# Designing a minibinder against a Natrialbaceae DUF309 protein

The target is a DUF309 domain-containing protein from Natrialbaceae.

Target sequence: MATEETTSETETETESAPDPADSESEPAPDLVEAERRAVHEVELGLEWFQRAQGQLLAFHHATGHGMDHLREAERLLRESGRDDLADNVRDELLPHGVVDDDRWSYDVVENYQRTLLAEARGLERRVRRELTGGRRHVAERRQERAWKERSDKR

Starting binder: MSDREREIARLRRLIRRYRRRMDALIEEYLALFHRFEAILDSGGDRAEARRLADQRQEVYDRASAVNDLKKAAEAELDAAQ

Predicted starting complex, target first:
């Protein structure tokens, strides 16, 4: 029961740069690998944009909490007779209403969602559909052996 | 109480209700976001991270719909005042 393998192959490789025949006739393994790497890079890019969306919403959420506390501070300052300080909060930190401040930060989230994130999600769906649904050409399945043997040489 | 004053009061209550619903949805979103982020930072299961991202998007879509209703109510309130 030999195992052959392996054989060895060493001599084969020297002669065959060749298997080569496999390499030379098989540019598709390099194309298949490039396609796999491209899909992976699109997935990683989308993951970063999804992080950014979460960070934008966290930014909005924290801004809203800060404004809620400032509304309470205004109320307490007015209740304590310091209308001057309460007016400063109302006029300088809550300009024209807390709603406007909440709206601008949520508008940033909405714009990011509708533009960059939507386009990145669309790209990821298309790339995944076309490269997995179209199936890589299977004729190159034989290439793995040749690549292994070449890699072993470093 | 005039019809106008009743409508202003109604709109203010409605806006407060939408705001509370927005706050709850944003907190749900952020809980999912922190789980998503933890998986990515740990090099964990990307399929689970994708499921969390999809779930986050569903929560975001609900928050977006509530925000649209809130904006419409705010515009009505501005016109009534």
């Amino acid at each position: 029961m030999a195992t052959e393998e392996t054989t060895s192959e060493t001599e084969t490789e020297t002669e065959s740069a060749p298997d080569p025949a496999d390499s030379e006739s098989e540019p598709a393994p390099d194309l298949v690998e490039a396609e796999r790497r491209a899909v992976h890079e699109v997935e990683l890019g989308l993951e970063w944009f999804q992080r950014a969306q979460g960070q934008l919403l966290a930014f909005h959420h924290a801004t809203g909490h800060g404004m809620d506390h400032l509304r309470e501070a205004e109320r307490l300052l007015r209740e304590s007779g310091r209308d001057d300080l309460a007016d400063n909060v109302r006029d300088e930190l809550l300009p024209h209403g807390v709603v406007d401040d909440d709206r601008w930060s949520y508008d940033v989230v909405e714009n990011y969602q509708r533009t960059l994130l939507a386009e990145a999600r669309g790209l990821e769906r298309r790339v995944r559909r076309e490269l997995t649904g179209g199936r890589r050409h299977v004729a190159e399945r034989r290439q793995e052996r040749a690549w292994k043997e070449r890699s072993d040489k470093r | 109480m005039s019809d106008r004053e009743r409508e202003i009061a109604r709109l203010r209550r409605l806006i407060r209700r939408y705001r509370r619903r927005m706050d709850a949805l944003i907190e749900e979103y952020l809980a999912l976001f922190h789980r998503f982020e933890a998986i990515l930072d740990s090099g964990g299961d990307r399929a689970e991270a994708r499921r969390l991202a999809d779930q986050r998007q569903e929560v975001y879509d609900r928050a977006s719909a509530v925000n649209d209703l809130k904006k419409a109510a705010e515009a009505e309130l501005d016109a009534a005042q």

All structures and binding effects here are computed rather than measured, and the predictions may be mistaken.

## Contacts along both binder helices

The first variant combines R19→K in binder helix 1 with Y60→F in helix 2, and predicted affinity increases. K19 keeps the salt bridge to target D68 without arginine's closeness to the like-charged target R71. Y60 rests only on target Q113, whereas F60 also reaches Y106, V109 and E110, and binder S64 gains hydrogen bonds to target Y106 and E110. This comparison cannot divide the credit, and both mutations enter the baseline, the best design so far.

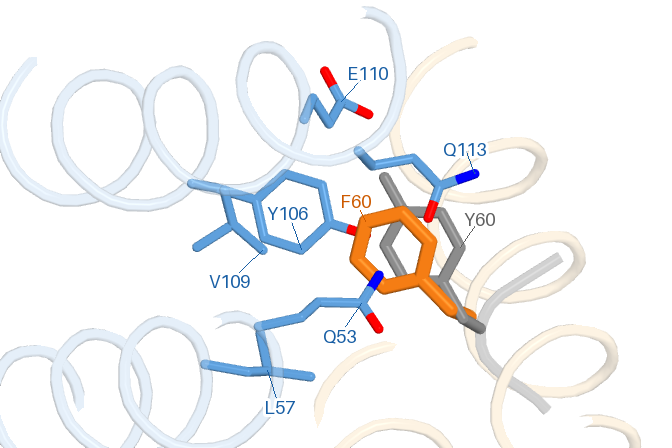
Y60→F beside target Y106, V109, E110 and Q113, with the old side chain gray, the new one orange and target residues blue. Dashes in these pictures mark polar contacts in a single prediction; only those that persist from model to model count as bonds in the text.

L30→H, in helix 1, gives a far poorer predicted binder. Leucine packs against target A58 and H61, but with histidine no reliable binding pose emerges. A polar ring probably suits this snug patch badly.

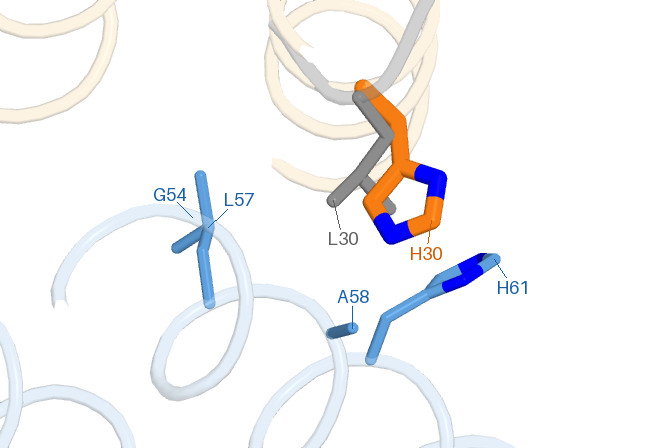
L30→H near target L57, A58 and H61.

Together, D41→E in helix 1 and A53→R in helix 2 are predicted to destabilize the complex. The longer acid gives up the salt bridge to target R51. Arginine, unlike alanine, packs against target Q50 and R121, but brings positive charges together, and binder Y29 loses its hydrogen bonds. Either mutation could be responsible.

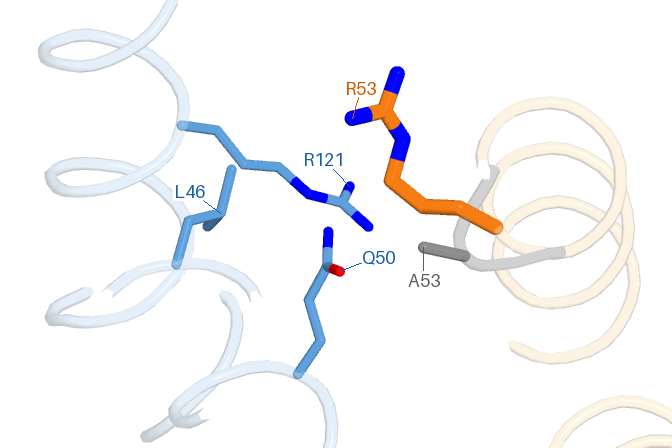
A53→R near target Q50 and R121.

Predicted affinity decreases with R46→F and D61→E, both in helix 2. A phenyl ring against target E43 and E47 replaces the salt bridge to E47, plausibly a poor trade on an acidic surface. However, binder residue 61 also loses its faint contact with target Q113, and the effects cannot be separated.

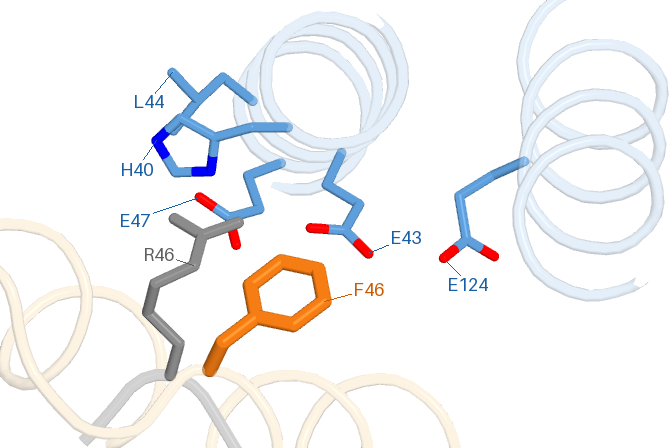
R46→F near target E43 and E47.

The reversion F60→Y, with K19 retained, is predicted to destabilize the complex. The ring retreats to target Q113 alone, and binder S64 loses its hydrogen bonds. Phenylalanine thus helps in its own right, perhaps because tyrosine's hydroxyl keeps the ring from settling against target Y106 and V109.

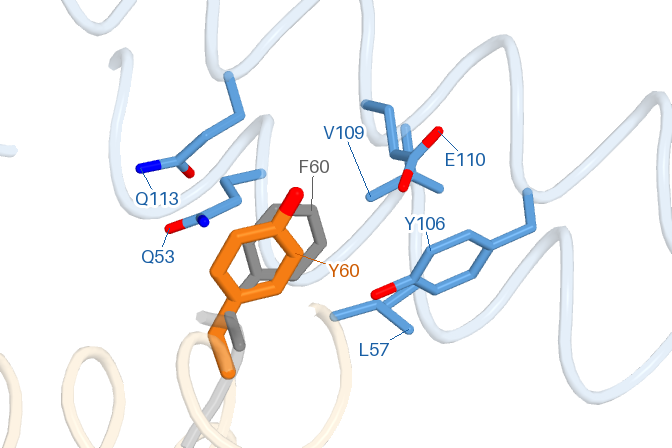
F60→Y near target Y106, V109, E110 and Q113.

## The surfaces around target G54, Y106 and L117

F33→H, in helix 1, yields a better predicted binder and joins the baseline. Both rings lie against target R51 and G54, so the direct contacts do not explain the gain. A smaller, more polar ring may let its neighbors adjust, since hydrogen bonds appear from binder E37 to target Q55 and from binder R56 to target Q53.

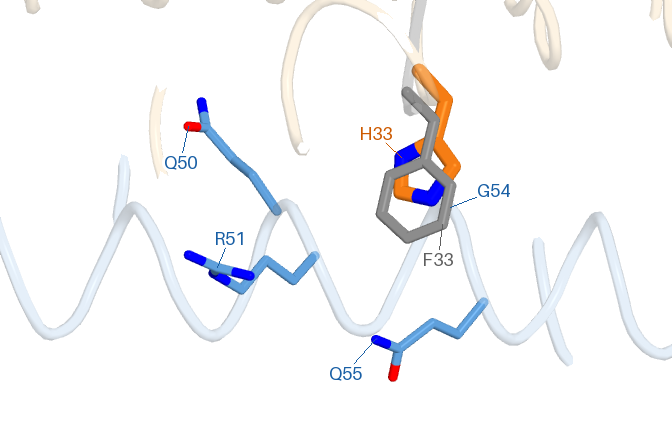
F33→H near target R51, G54 and Q55.

With F60→W, predicted affinity is essentially unchanged, and phenylalanine stays. Tryptophan covers the same target residues, Y106, V109, E110 and Q113. The site seems to accept a larger aromatic without rewarding it.

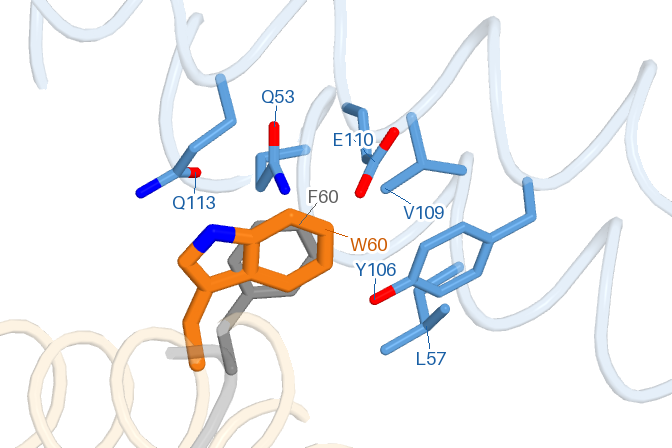
F60→W near target Y106, V109, E110 and Q113.

The helix 1 pair L30→F and F36→I makes a poorer predicted binder. F30 adds target L57 to leucine's contacts with A58 and H61, but I36 loses phenylalanine's packing on target Q50 and R51. Crowding at position 30 or lost reach at 36 could account for the result.

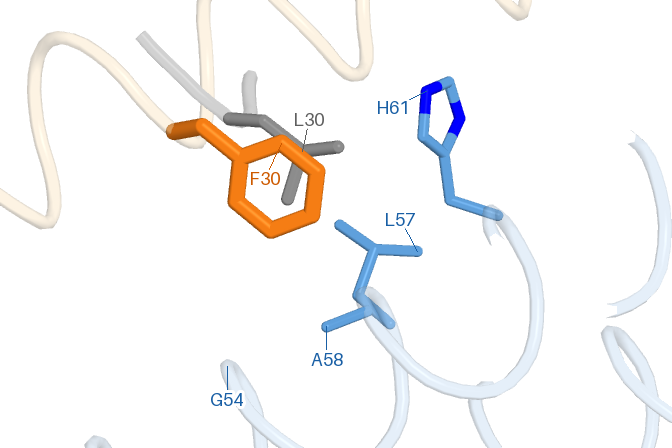
L30→F near target L57, A58 and H61.

Q57→W, in helix 2, is predicted to stabilize the complex and is carried forward. Glutamine packs on and hydrogen-bonds to target R121, whereas tryptophan spreads across Q113, L117, A118 and R121. Burying this partly nonpolar surface probably outweighs the lost hydrogen bond. Binder R50 also gains salt bridges to target E43 and E124.

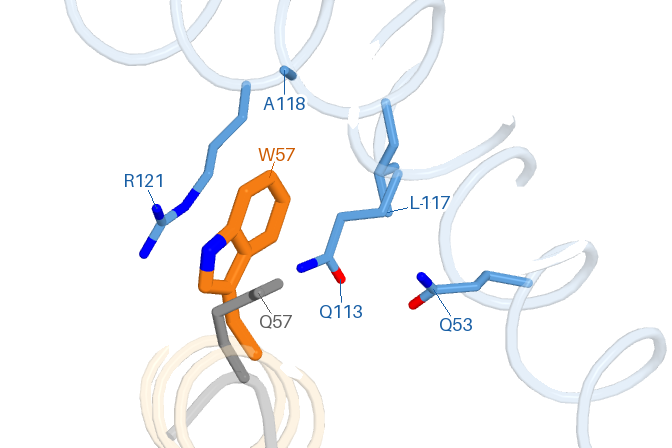
Q57→W near target Q113, L117, A118 and R121.

## Around target R103, Q50 and Y106

K71→V, late in helix 2, leaves predicted affinity about level, and the baseline stands. Valine still packs on target R103 but cannot form lysine's salt bridge to D107. That bridge may contribute little because water competes for both charges.

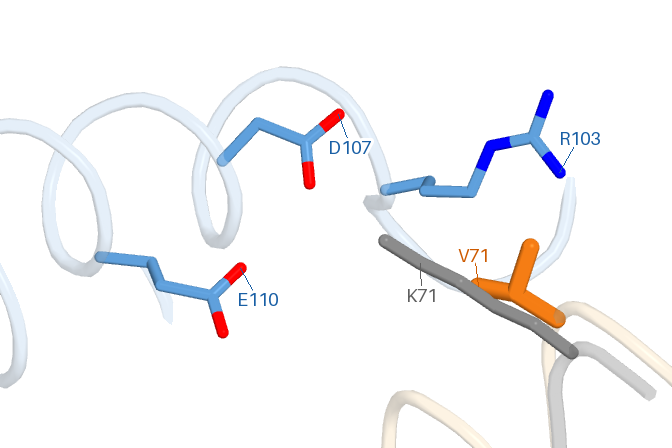
K71→V near target R103 and D107.

Combining A53→M with K71→V gives a comparable predicted binder, so neither is kept. Methionine packs on target Q50, which alanine only grazes, while valine again gives up the bridge to target D107. No net benefit accompanies the added contact.

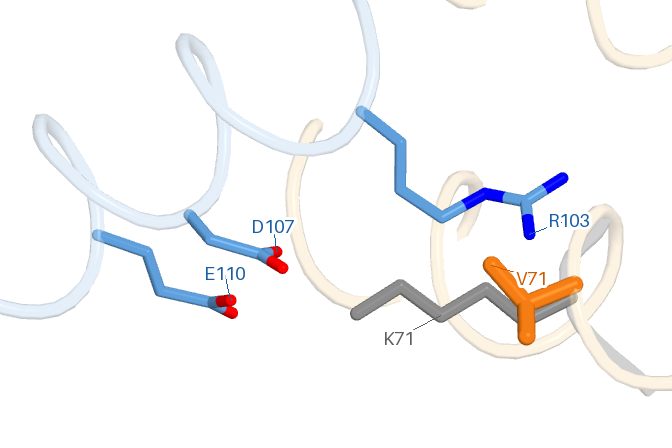
K71→V near target R103, D107 and E110.

R56→Q, in helix 2, is predicted to leave the complex about as stable, and arginine remains. Arginine hydrogen-bonds to target Q53 and the Q50 backbone, while glutamine bonds only to Q50. Binder Y29 and W57 also form hydrogen bonds to Q50 as Y29 loses others, suggesting an even exchange of polar partners.

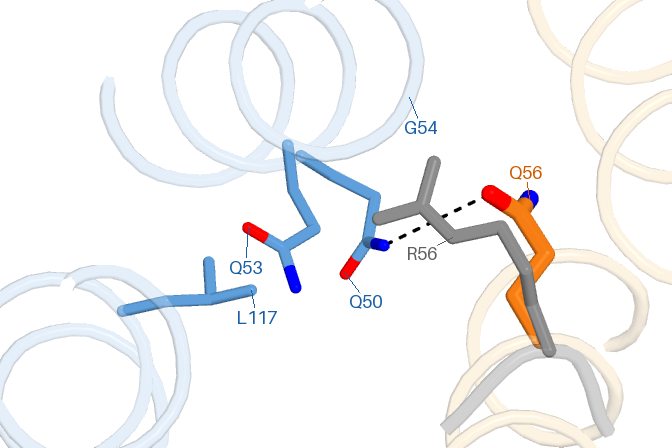
R56→Q near target Q50 and Q53.

Predicted affinity holds steady with K71→E and E74→V, near the end of helix 2, and neither is adopted. Valine drops the salt bridge to target R103, but E71 takes it over while sitting near its former partner, the now like-charged target D107. This end of the interface appears tolerant of rearranged charges.

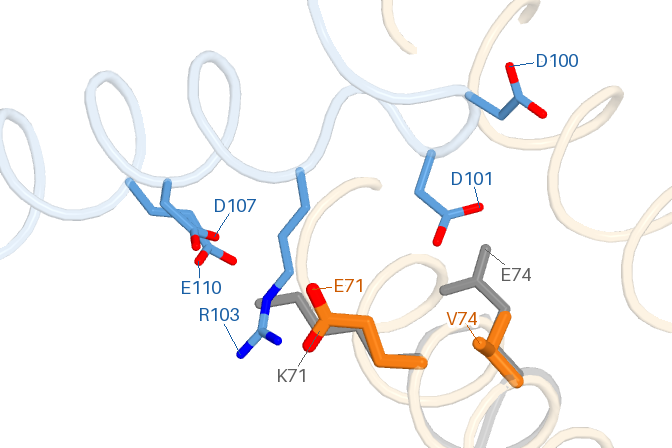
K71→E and E74→V near target R103 and D107.

A63→I, in helix 2, makes neither a better nor a poorer predicted binder and is set aside. Isoleucine packs on target Y106, which alanine scarcely reaches. Losses elsewhere, including the bridge from binder K71 to target D107, may offset the added contact.

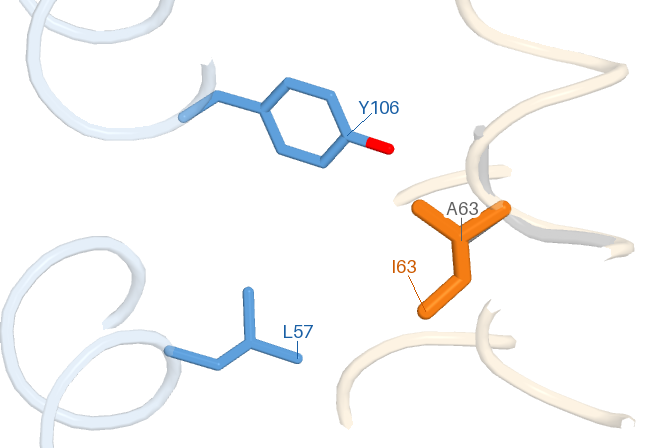
A63→I near target L57 and Y106.

On its own, A53→M has no appreciable effect on predicted affinity, and alanine stays. Methionine again reaches target Q50. The position evidently has room for a longer uncharged side chain, but covering a polar glutamine seems to earn little.

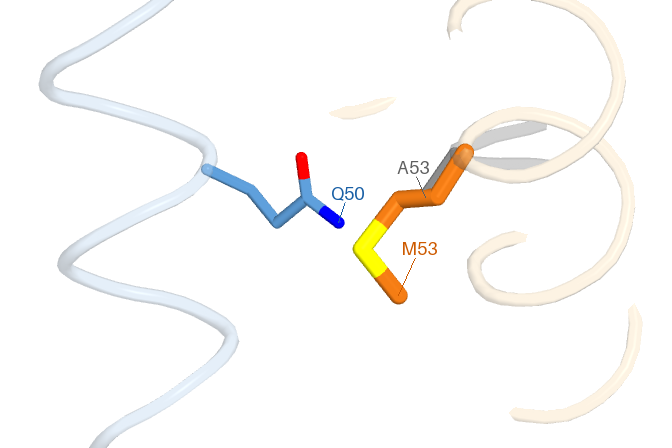
A53→M near target Q50.

## Around target R121, R51 and Q113

R50→Q and F60→I, both in helix 2, together cause a large decrease in predicted affinity. Binder residue 50 loses its salt bridges to target E43 and E124 and lies against R136 instead. Isoleucine only brushes target Q53, L57 and Q113, without phenylalanine's hold on Y106, V109 and E110, and binder W57 loses part of its packing. The binder appears to shift, and either mutation could be the cause.

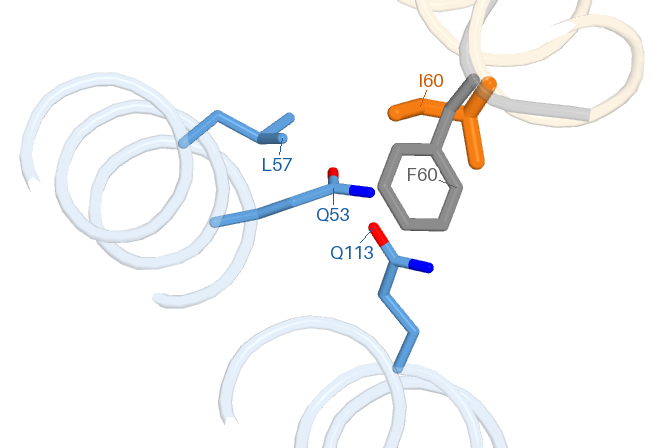
F60→I near target Q53, L57 and Q113, with the old binder laid onto the new pose.

E37→N, in helix 1, is neutral for the complex's predicted stability and is not retained. Glutamate only skims target R51 and Q55 in this baseline, and asparagine skims R51, so there is probably little to lose.

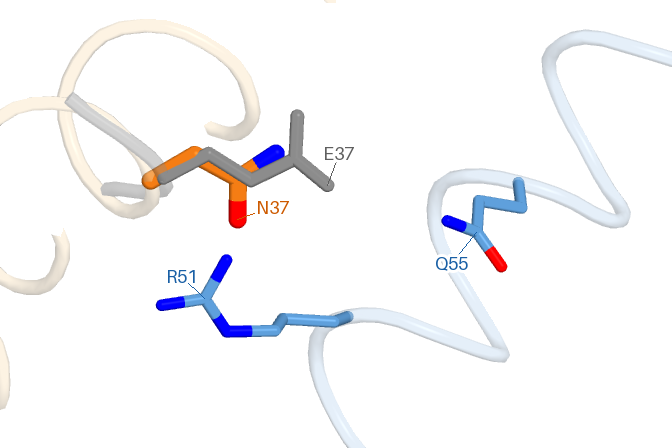
E37→N near target R51 and Q55.

With D54→S, in helix 2, the predicted binder is about as good, and the baseline is unchanged. Serine loses the salt bridge to target R121, and binder R50 loses its bridges to target E43 and E124. These ion pairs therefore seem dispensable.

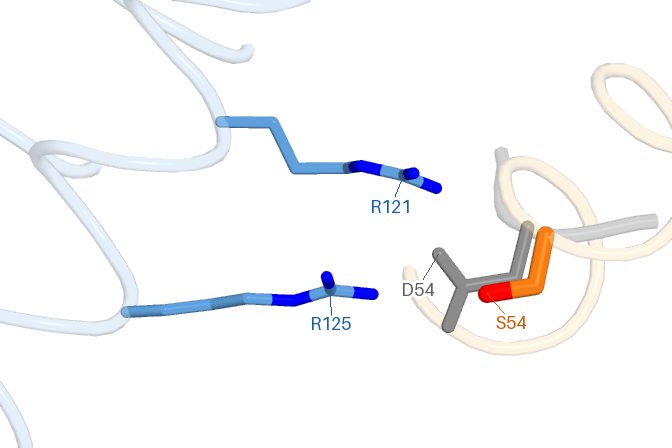
D54→S near target R121 and R125.

F60→Q is predicted to destabilize the complex. Glutamine hydrogen-bonds to target Q53 and still touches Q113, but gives up the ring's packing on L57, Y106, V109 and E110. Binder Y29 also loses its hydrogen bonds. Polar contacts apparently cannot replace a broad aromatic face here.

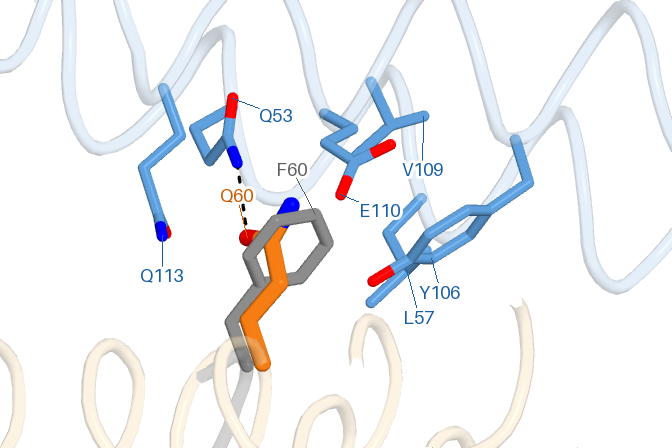
F60→Q near target Q53, L57, Y106 and Q113.

## The interface as a whole

The best design carries R19→K, F33→H, Q57→W and Y60→F. It is a far better predicted binder than the starting design, and its interface is modelled with confidence.

Final binder: MSDREREIARLRRLIRRYKRRMDALIEEYLALHHRFEAILDSGGDRAEARRLADQRWEVFDRASAVNDLKKAAEAELDAAQ

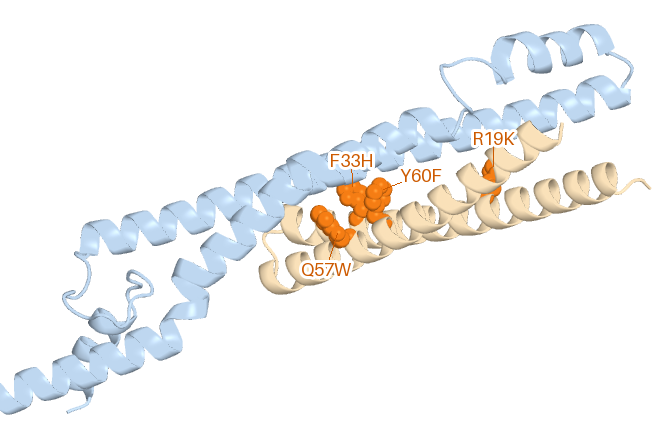
The final complex, with the target pale blue, the binder pale orange and side chains that differ from the start as orange spheres.

The predictions favor aromatic packing on binder helix 2. Position 57 does well with tryptophan across target Q113, L117, A118 and R121. Position 60 needs a large, mostly nonpolar ring against target Y106 and V109: phenylalanine or tryptophan, rather than tyrosine or glutamine. On helix 1, histidine is preferred to phenylalanine at 33, beside target R51 and G54, and leucine is the safest choice at 30, against target A58 and H61, where histidine should be avoided.

Binder F36, D41 and R46, facing target Q50, R51 and E47, are prudent to keep, and R53 and I60 prudent to avoid, although this evidence comes only from paired mutations. Binder positions 37, 54, 56, 63, 71 and 74 tolerate the substitutions tried, as 53 tolerates methionine. Overall, the predictions favor well-fitted side chains on the target's nonpolar patches over extra contacts at the polar margins.